# A nanobody against a PqqD family protein from Thioclava

A tyrosine stands out from one strand of the target, a PqqD family protein from Thioclava, offering both an aromatic ring and a hydroxyl group. The starting nanobody meets it with CDR1 and CDR3, while CDR2 and the framework cover the neighboring surface. Every structure and binding outcome here is predicted by computer rather than measured.

Target sequence: MNAMSQYRVRSECVACPYGDGVAILDLNSNAYFSLDSIGAIVWNLLGDEKSVEEIIDTISGAYSVPRDTVAEDVSVLLTDLHENGLVEAS

Starting nanobody: EVQLVESGGGLVQAGGSLRLSCAASGFTVSDYIMDWYRQAPGKQRVVVASIMSVTKLVYSNSVKGRFTISRDNAKNTVYLQMNSLKPEDTAVYYCAALDPYDYGIPVPPYWGQGTQVTVSS

Here is the predicted structure of the unmutated complex.
């Protein structure tokens, strides 16, 4: 596993429970975004300042899913969050 | 039928105060994410304040410390207390509601008709 970029949640993004996941209000874009239950786990761990590697390990362990599969899915999600301006590289 | 009716707007001098009300029917305000937006002439509609949850109140940077969002569950009404008003606060103010279990919607589906606030210098 290669070293991955690290991310943090942008301070203008505020999340609350929404369905089984979270809704994120971005005060810069004035828009809501939503994440499902797995996306909410990733978001909350980023808010707790966990590394991408820690997030992958947590999800892989909790759901008994191969680490490489989790790493691919987390990488796609983080790229999407970054492209939408919800997280920033740290 | 969901309805939101804003009231309390008007003309006020800079430095003054107004309290906006948003009376809701067809749902319980404590069960919903409740927002105030504003739209100045020729500008896009922007978030002013939100009750995102029981413990999470959100304000845009332009109004922090001056505006307070609150609710009265007995009256099923949300308020925006606006203090230290500035001419740049001049806008139509809209109340909006989002069901926290209606995921996938990027904007609140329920809006009031708006109330005009004009702040003179």
């Amino acid at each position: 596993m290669n070293a991955m970029s690290q991310y943090r949640v942008r301070s203008e993004c505020v999340a609350c429970p929404y369905g089984d996941g979270v809704a994120i209000l971005d005060l810069n874009s004035n828009a809501y975004f939503s994440l499902d239950s797995i996306g909410a786990i990733v978001w909350n761990l980023l808010g707790d300042e966990k590394s991408v590697e820690e997030i992958i390990d947590t999800i892989s362990g909790a759901y008994s899913v191969p680490r490489d599969t989790v790493a691919e899915d987390v990488s796609v999600l983080l790229t999407d969050l970054h492209e939408n301006g919800l997280v920033e590289a740290s | 039928e969901v309805q939101l009716v804003e009231s309390g707007g008007g003309l006020v001098q800079a430095g003054g105060s107004l309290r906006l009300s948003c009376a809701a029917s067809g749902f319980t305000v404590s069960d919903y994410i409740m927002d105030w937006y504003r739209q100045a002439p020729g500008k896009q509609r922007v978030v002013v304040a939100s009750i995102m949850s029981v413990t999470k109140l959100v304000y845009s940077n332009s109004v922090k410390g001056r505006f307070t969002i609150s609710r009265d569950n007995a009256k099923n009404t949300v308020y925006l207390q606006m203090n230290s008003l500035k001419p740049e606060d001049t806008a139509v103010y809209y109340c909006a509601a989002l069901d926290p279990y209606d995921y996938g919607i990027p904007v609140p589906p329920y809006w009031g008709q708006g109330t005009q606030v004009t702040v003179s210098s």

Numbering is sequential along each chain and follows no antibody scheme. Residues belong to the nanobody unless marked as the target's. Each variant is compared with the parent sequence, the best design at that point.

## CDR1 and CDR2 against the target's strands

Tryptophan in place of Met52, in CDR2, scores far below the starting sequence. The methionine lies against target Val14, Cys16 and Leu25, a nonpolar patch, whereas the variant has no reliable bound structure. A flexible side chain probably fits this patch in a way that a rigid double ring cannot.

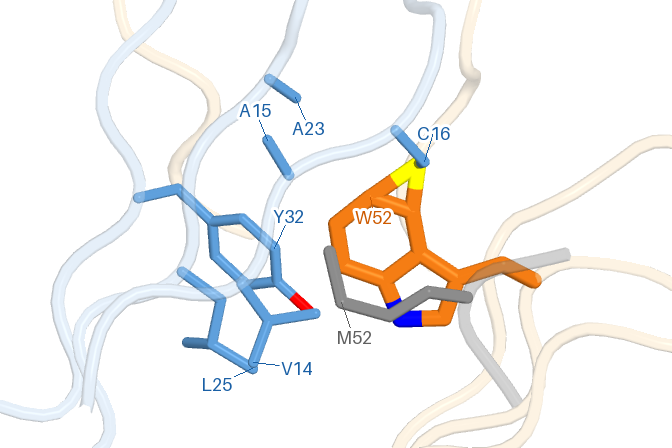
Tryptophan (orange) in place of Met52 (gray), with target residues including Val14, Cys16 and Leu25 in blue. Dashes in these pictures mark polar contacts in a single prediction; the text goes by what most predictions agree on, which may be fewer bonds.

Tyrosine in place of Asp35, in CDR1, is predicted to destabilize the complex severely. The aspartate touches target Tyr32 and hydrogen-bonds to it, a natural role for a short carboxylate. The variant cannot be placed with confidence, perhaps because there is no room for another ring.

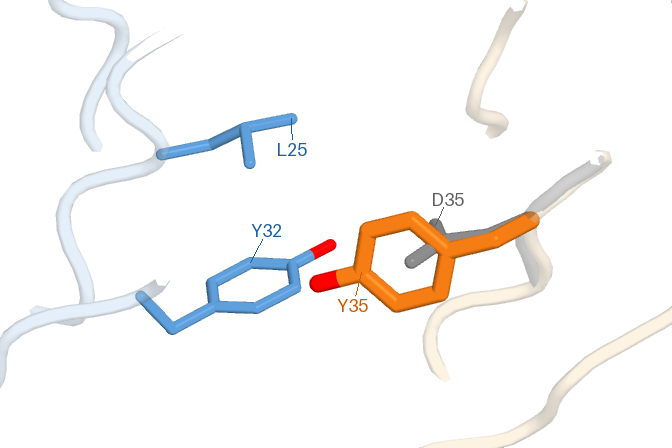
Tyrosine in place of Asp35, laid onto the parent's pose near target Leu25 and Tyr32.

Phenylalanine in place of Met52 is expected to reduce affinity sharply. Again, the methionine's nonpolar contacts give way to an uncertain pose. Since both aromatic swaps fare badly, shape seems to matter here as well as hydrophobicity, and the starting design remains the parent sequence.

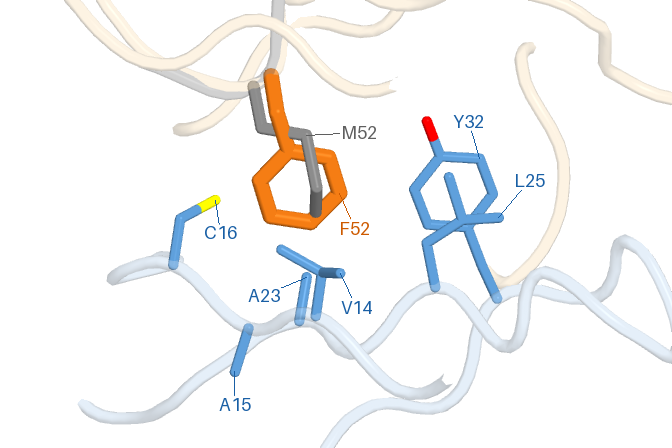
Phenylalanine in place of Met52, beside target Val14, Cys16 and Leu25.

## CDR3 around target Ser34, and the edge of CDR2

Isoleucine in place of Pro100, in CDR3, is computed to be favorable, and this variant becomes the parent sequence. Proline makes a main-chain hydrogen bond with target Gly19. Isoleucine instead rests against target Tyr18, Ala23 and Ser34, with its backbone bonding to that serine. Tyr101 and Tyr103 gain packing, and framework Tyr37 bonds to the backbone of target Asn30, although Val58 and Pro108 give up contacts. Removing the proline ring may let the loop settle differently.

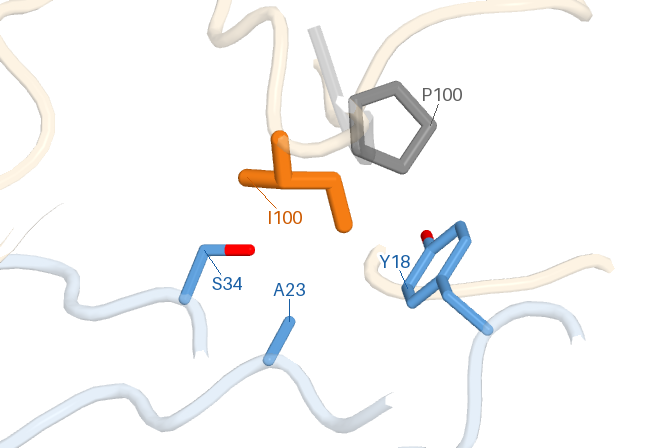
Isoleucine in place of Pro100 near target Tyr18, Ala23 and Ser34, with the old binder laid onto the new pose.

With threonine in place of Val107, further along CDR3, the variant scores below its parent. Valine pairs its backbone with that of target Tyr32 and lies along target Tyr32, Phe33 and Ser34. Threonine keeps no lasting contact, and Ile100 loses its hold on target Ala23 and Ser34. The two side chains are similar in shape, so the added polarity is the likely cause.

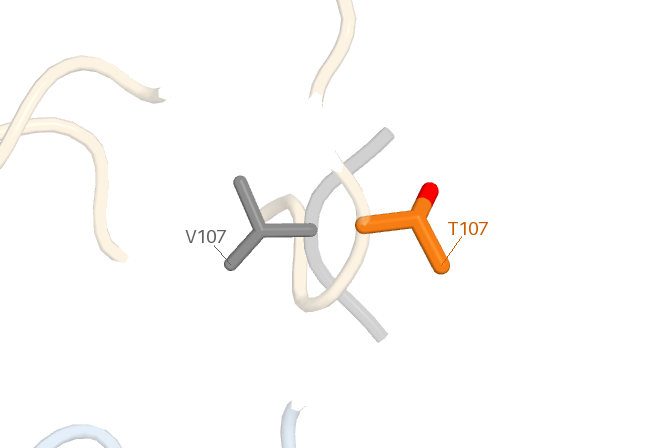
Threonine in place of Val107, with the old binder laid onto the new pose.

The next variant combines glycine in place of Ser53, leucine in place of Ile100 and glycine in place of Asp102, and it is expected to reduce affinity. Position 53, in CDR2, only grazes target Cys16 either way. Leucine still meets target Tyr18 and Ala23, but the backbone bond to target Ser34 passes to Gly102. Tyr103 leaves that serine, and Ile105 leaves target Leu35. The cost cannot be assigned to any one swap.

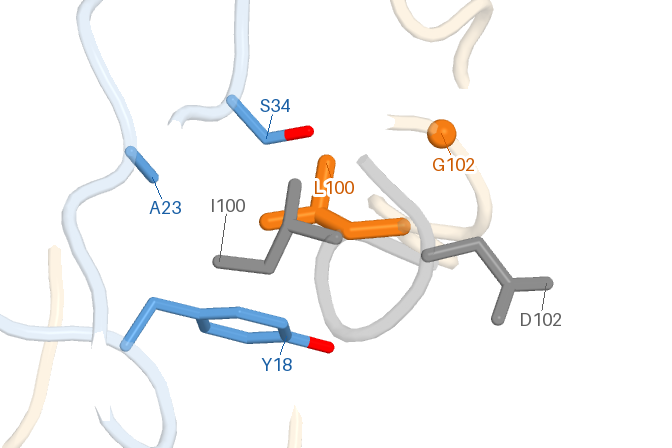
Leucine in place of Ile100 and glycine in place of Asp102, with target Tyr18, Ala23 and Ser34.

Isoleucine in place of Ser53 is computed to be strongly unfavorable. Locally, a faint contact with target Cys16 becomes a faint one with target Pro17. However, the whole nanobody shifts, breaking the bond from Ile100 to target Ser34 and costing Tyr101 and Val107 packing against the target's tyrosines. Branched bulk at this edge may push CDR3 out of position.

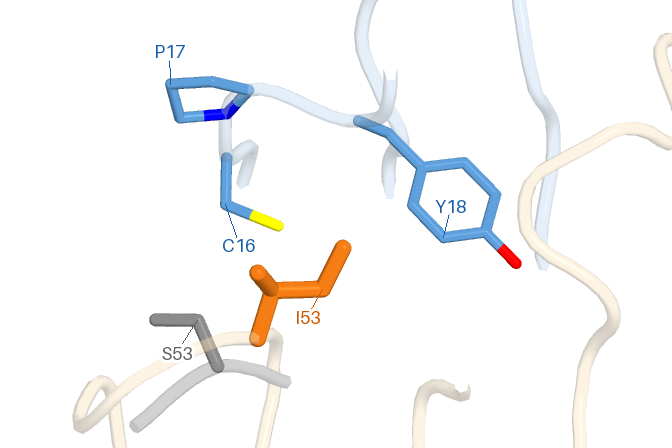
Isoleucine in place of Ser53, near target Cys16, Pro17 and Tyr18.

Lysine in place of Gly104, in CDR3, is predicted to destabilize the complex, so the Ile100 design stays as parent. Glycine bonds backbone to backbone with target Ser34, while lysine finds no stable partner. Ile100, Tyr101 and Ile105 also lose contacts. The close approach to the strand plausibly depends on glycine's small size or backbone freedom.

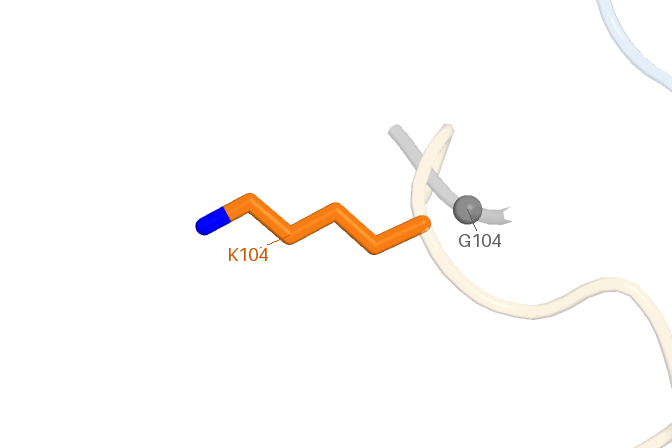
Lysine in place of Gly104, with the old binder laid onto the new pose.

## Around the target's Tyr18 loop

Glutamate in place of Ile100 is expected to enhance affinity and is carried forward. It trades contacts with target Ala23 and Ser34 for the target's loop, lying against Tyr18 and Gly19 there and hydrogen-bonding to the glycine's backbone. A backbone amide is a good partner for a carboxylate. The main chains of Ile33 and Leu98 also gain bonds to target Tyr18, so the benefit may be spread over several residues.

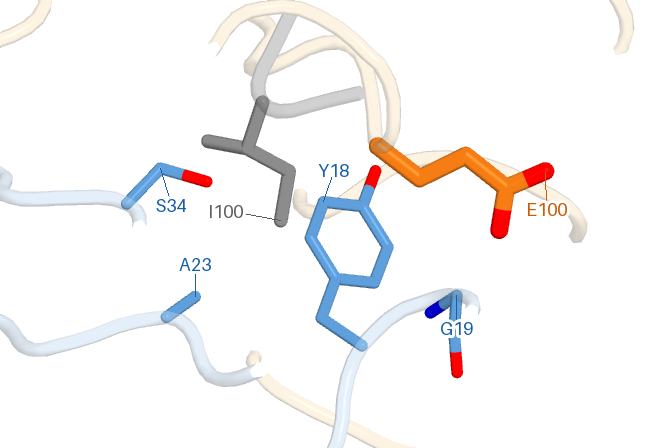
Glutamate in place of Ile100, with target Tyr18, Gly19, Ala23 and Ser34.

Valine in place of Glu100 scores about level with the parent sequence, which keeps its glutamate. Valine drops target Gly19, contacts target Tyr18 and Ala23, and restores the backbone bond to target Ser34. Asp31 and Ile33 lose their bonds to target Tyr18 as Met52 gains one. Position 100 apparently supports two comparable arrangements, so a negative charge does not seem essential.

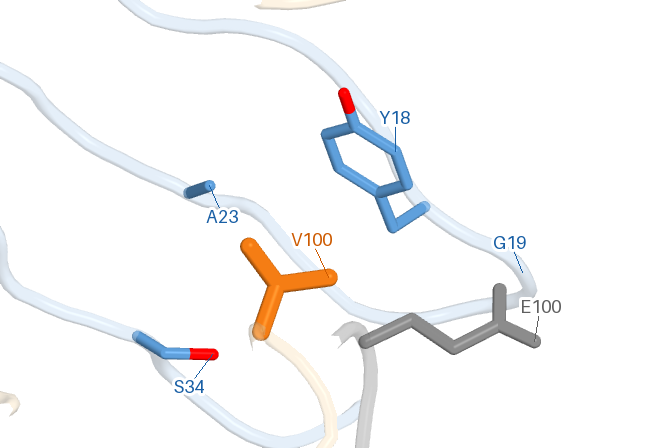
Valine in place of Glu100, with target Tyr18, Gly19, Ala23 and Ser34.

Phenylalanine in place of Leu98, near the start of CDR3, is computed to be unfavorable. Leucine touches both target Tyr18 and Tyr32. Phenylalanine keeps the backbone bond to the former but packs only against the latter. Glu100 also loses its bond to target Gly19, and Val107 its packing with target Tyr32, suggesting that the ring crowds its neighbors.

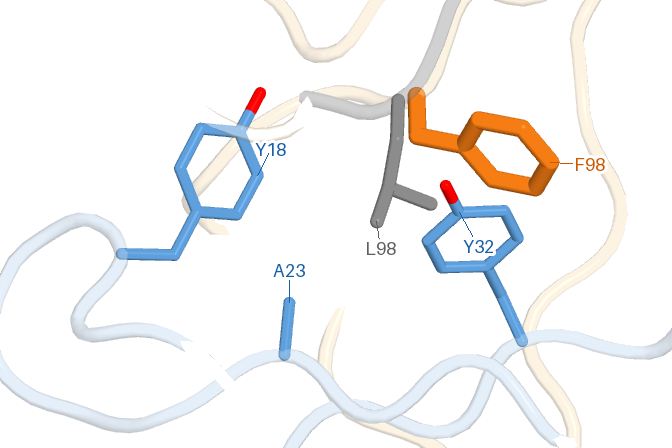
Phenylalanine in place of Leu98, among target Tyr18, Ala23 and Tyr32.

Valine in place of Asp31, in CDR1, leaves predicted affinity essentially unchanged and is not kept. A backbone bond to target Tyr18 fades to a glancing contact, while Tyr101 picks up target Gly19. Either that bond contributes little or the new contact offsets its loss.

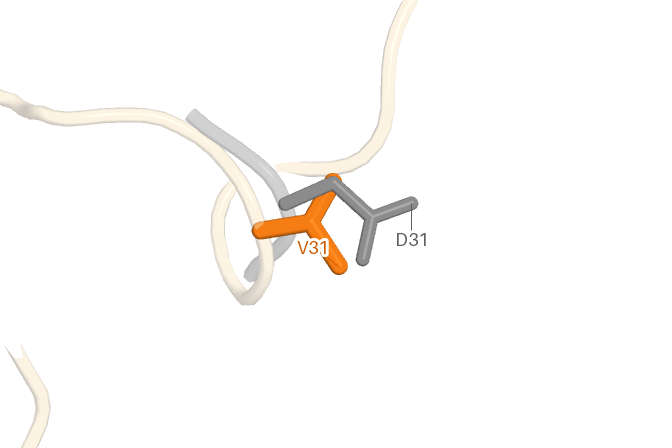
Valine in place of Asp31 on the nanobody.

Isoleucine in place of Leu98 is computed to be neutral, and leucine stays. Like phenylalanine, it keeps the backbone bond to target Tyr18 and packs only against target Tyr32, but here the surrounding contacts survive. This suggests that phenylalanine's penalty comes from disturbing the loop more than from lost packing with target Tyr18.

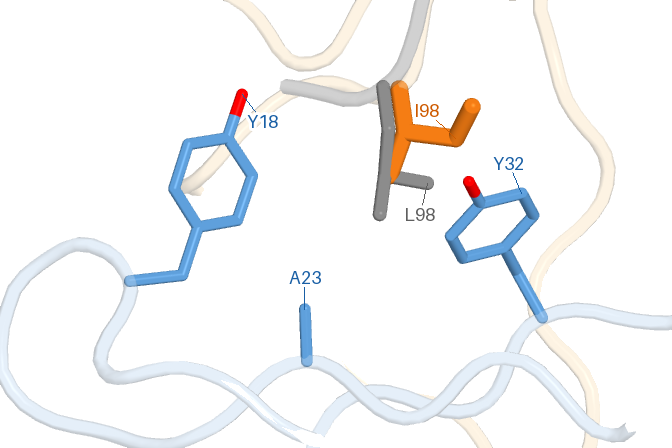
Isoleucine in place of Leu98, among target Tyr18, Ala23 and Tyr32.

## CDR3 along the target's strand and helix, and CDR2 at target Val14

Asparagine in place of Pro106, in CDR3, scores below the parent sequence. Proline sits against the ring of target Phe33, whereas asparagine makes a main-chain bond with target Tyr32. Meanwhile, Asp31 and Glu100 lose bonds to the target's loop, and Ile105 comes away from target Leu35. Proline's rigidity may help hold CDR3 in shape.

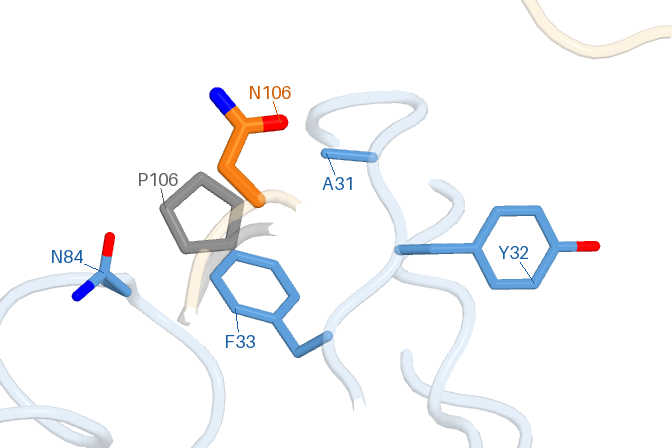
Asparagine in place of Pro106, near target Tyr32, Phe33 and Asn84.

Together, proline in place of Glu100, leucine in place of Ile105 and leucine in place of Val107 are predicted to stabilize the complex, and all three enter the parent sequence. Pro100 touches target Tyr18 but gives up target Gly19, and Asp31 loses its bond to that tyrosine. Leu105 keeps isoleucine's contacts with target Phe33, Leu35 and Asp80, and in the helix it reaches target Leu81 instead of Asn84. Leu107 retains the backbone pairing with target Tyr32, though its packing narrows to target Ser34. The more hydrophobic surroundings of Leu105 could explain the gain, but none of these swaps is tested alone on this parent.

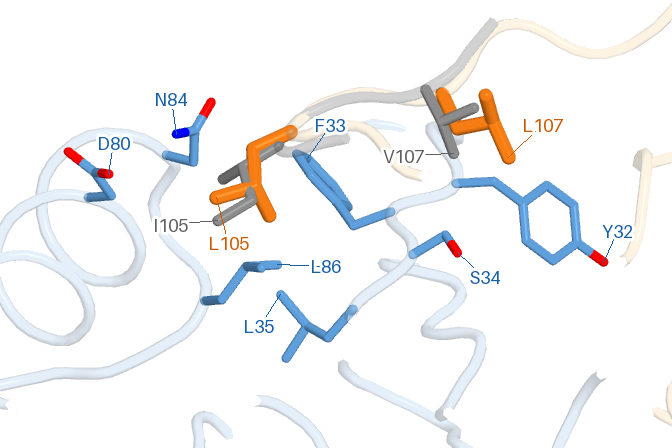
Leucines in place of Ile105 and Val107, with target residues including Tyr32, Phe33, Ser34, Leu35 and Asp80.

Leucine in place of Lys56, in CDR2, makes no appreciable difference to predicted affinity, so lysine remains. Both lean on target Val14, but leucine cannot form lysine's side-chain bond to the backbone of target Ala15. Leu107 gains contact with target Phe33. The lysine's bond looks dispensable, at least when packing is preserved.

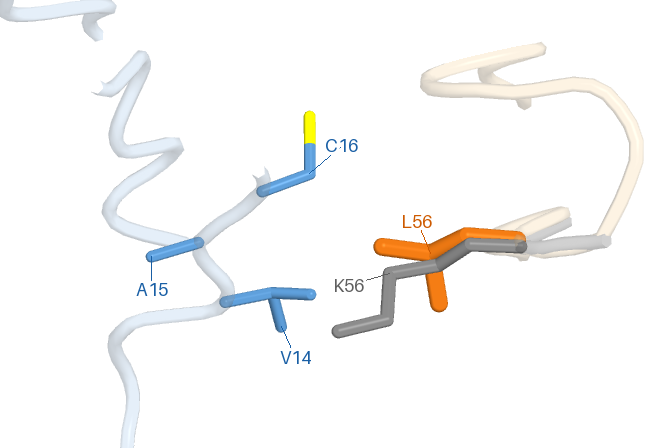
Leucine in place of Lys56, beside target Val14, Ala15 and Cys16.

A large drop in affinity is expected with glutamate in place of Pro106. The new residue leaves target Phe33, hydrogen-bonds to target Ser34, and lies against target Tyr32, taking over the backbone pairing from Leu107. Leu105 loses target Leu35. Although glutamate itself is well connected, the loop appears to slip along the strand. Both replacements for this proline separate position 105 from target Leu35, which may be their shared cost.

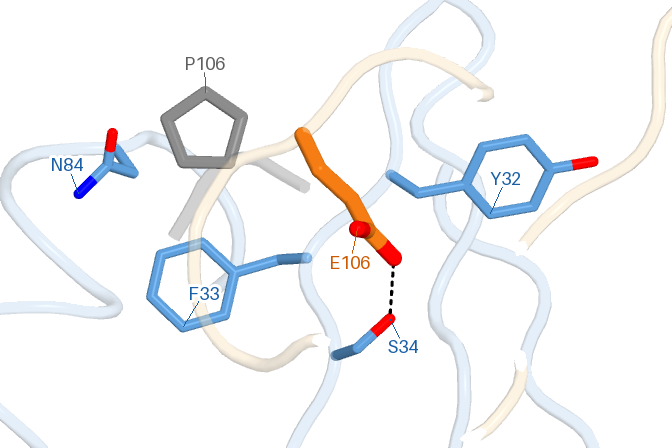
Glutamate in place of Pro106, with target Tyr32, Phe33, Ser34 and Asn84.

A variant with asparagine in place of Asp31, threonine in place of Lys56 and glutamine in place of Leu107 scores far below the parent. Asn31 loses even a light touch on target Tyr18, and Thr56 only skims target Val14 and Cys16. Gln107 hardly reaches target Tyr32, whose backbone now pairs with Pro106. Ile33 loses its bond to target Tyr18, and Tyr37 lets go of target Asn30. A polar residue at 107 echoes the earlier threonine there, but the three effects cannot be separated.

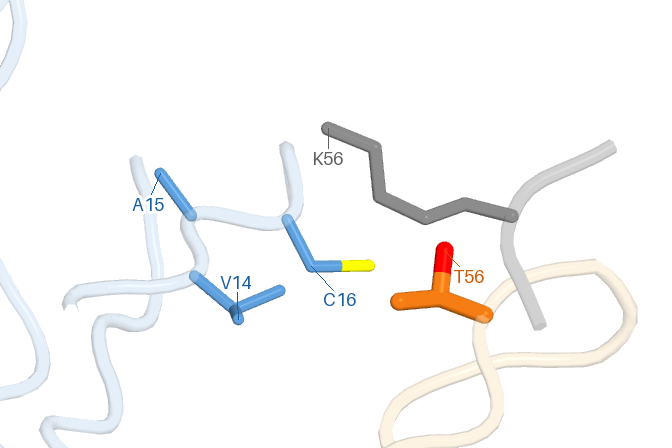
Threonine in place of Lys56, beside target Val14, Ala15 and Cys16.

## Between target Tyr18 and Tyr32

Glutamate in place of Leu98 is predicted to destabilize the complex greatly. Leucine contacts both target tyrosines, while the variant yields no trustworthy pose to inspect. A likely reason is the cost of burying a charge against aromatic rings, in a space that accepts leucine or isoleucine.

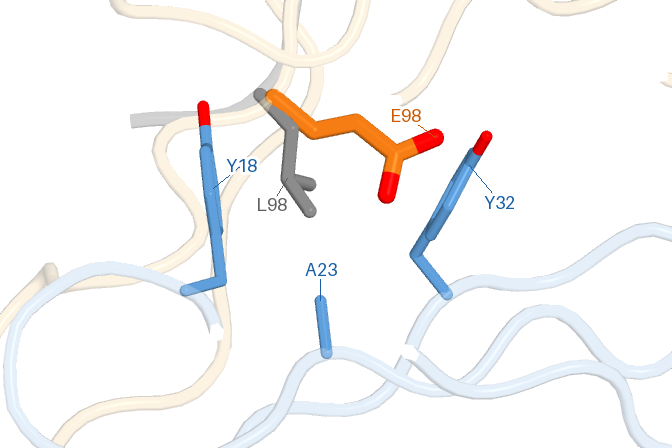
Glutamate in place of Leu98, laid onto the parent's pose near target Tyr18, Ala23 and Tyr32.

## The whole interface

The best design is the variant carrying Pro100, Leu105 and Leu107: EVQLVESGGGLVQAGGSLRLSCAASGFTVSDYIMDWYRQAPGKQRVVVASIMSVTKLVYSNSVKGRFTISRDNAKNTVYLQMNSLKPEDTAVYYCAALDPYDYGLPLPPYWGQGTQVTVSS

It scores far above the starting nanobody, and its interface is predicted with confidence. Because position 100 has returned to proline, the two leucines are the only differences from the start, and as a pair they account for the overall predicted gain.

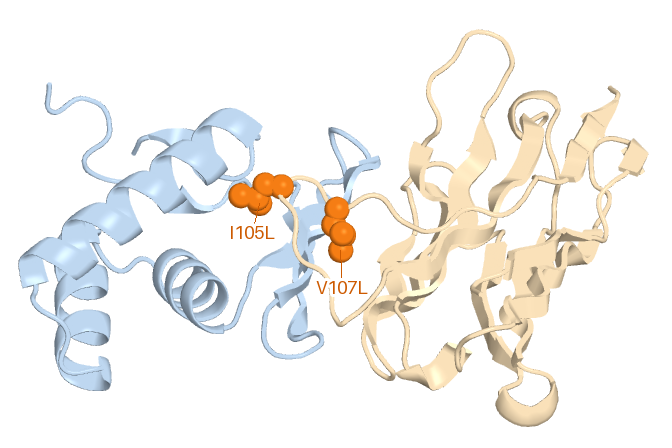
The final complex, with the target in pale blue, the nanobody in pale orange and side chains that differ from the start as orange spheres.

The predictions favor a CDR3 that runs along the target's strand, with main-chain bonds from Gly104 to target Ser34 and from position 107 to target Tyr32. That arrangement does best with glycine at 104, leucine at 105 reaching between strand and helix, proline at 106 against target Phe33, and an aliphatic residue at 107. Around target Tyr32, they favor the short, hydrogen-bonding Asp35 and leucine or isoleucine at 98. Flexible Met52 suits the nonpolar patch nearby, while the framework holds target Asn30.

Positions 31, 56 and 100 allow more freedom, each accepting either a charged or an aliphatic side chain. The predictions argue against aromatic rings at 35, 52 and 98, bulk at 53 and 104, a negative charge at 98, and polar side chains at 106 and 107. On this target, they favor keeping CDR3 seated along the strand over adding a hydrogen bond that displaces it.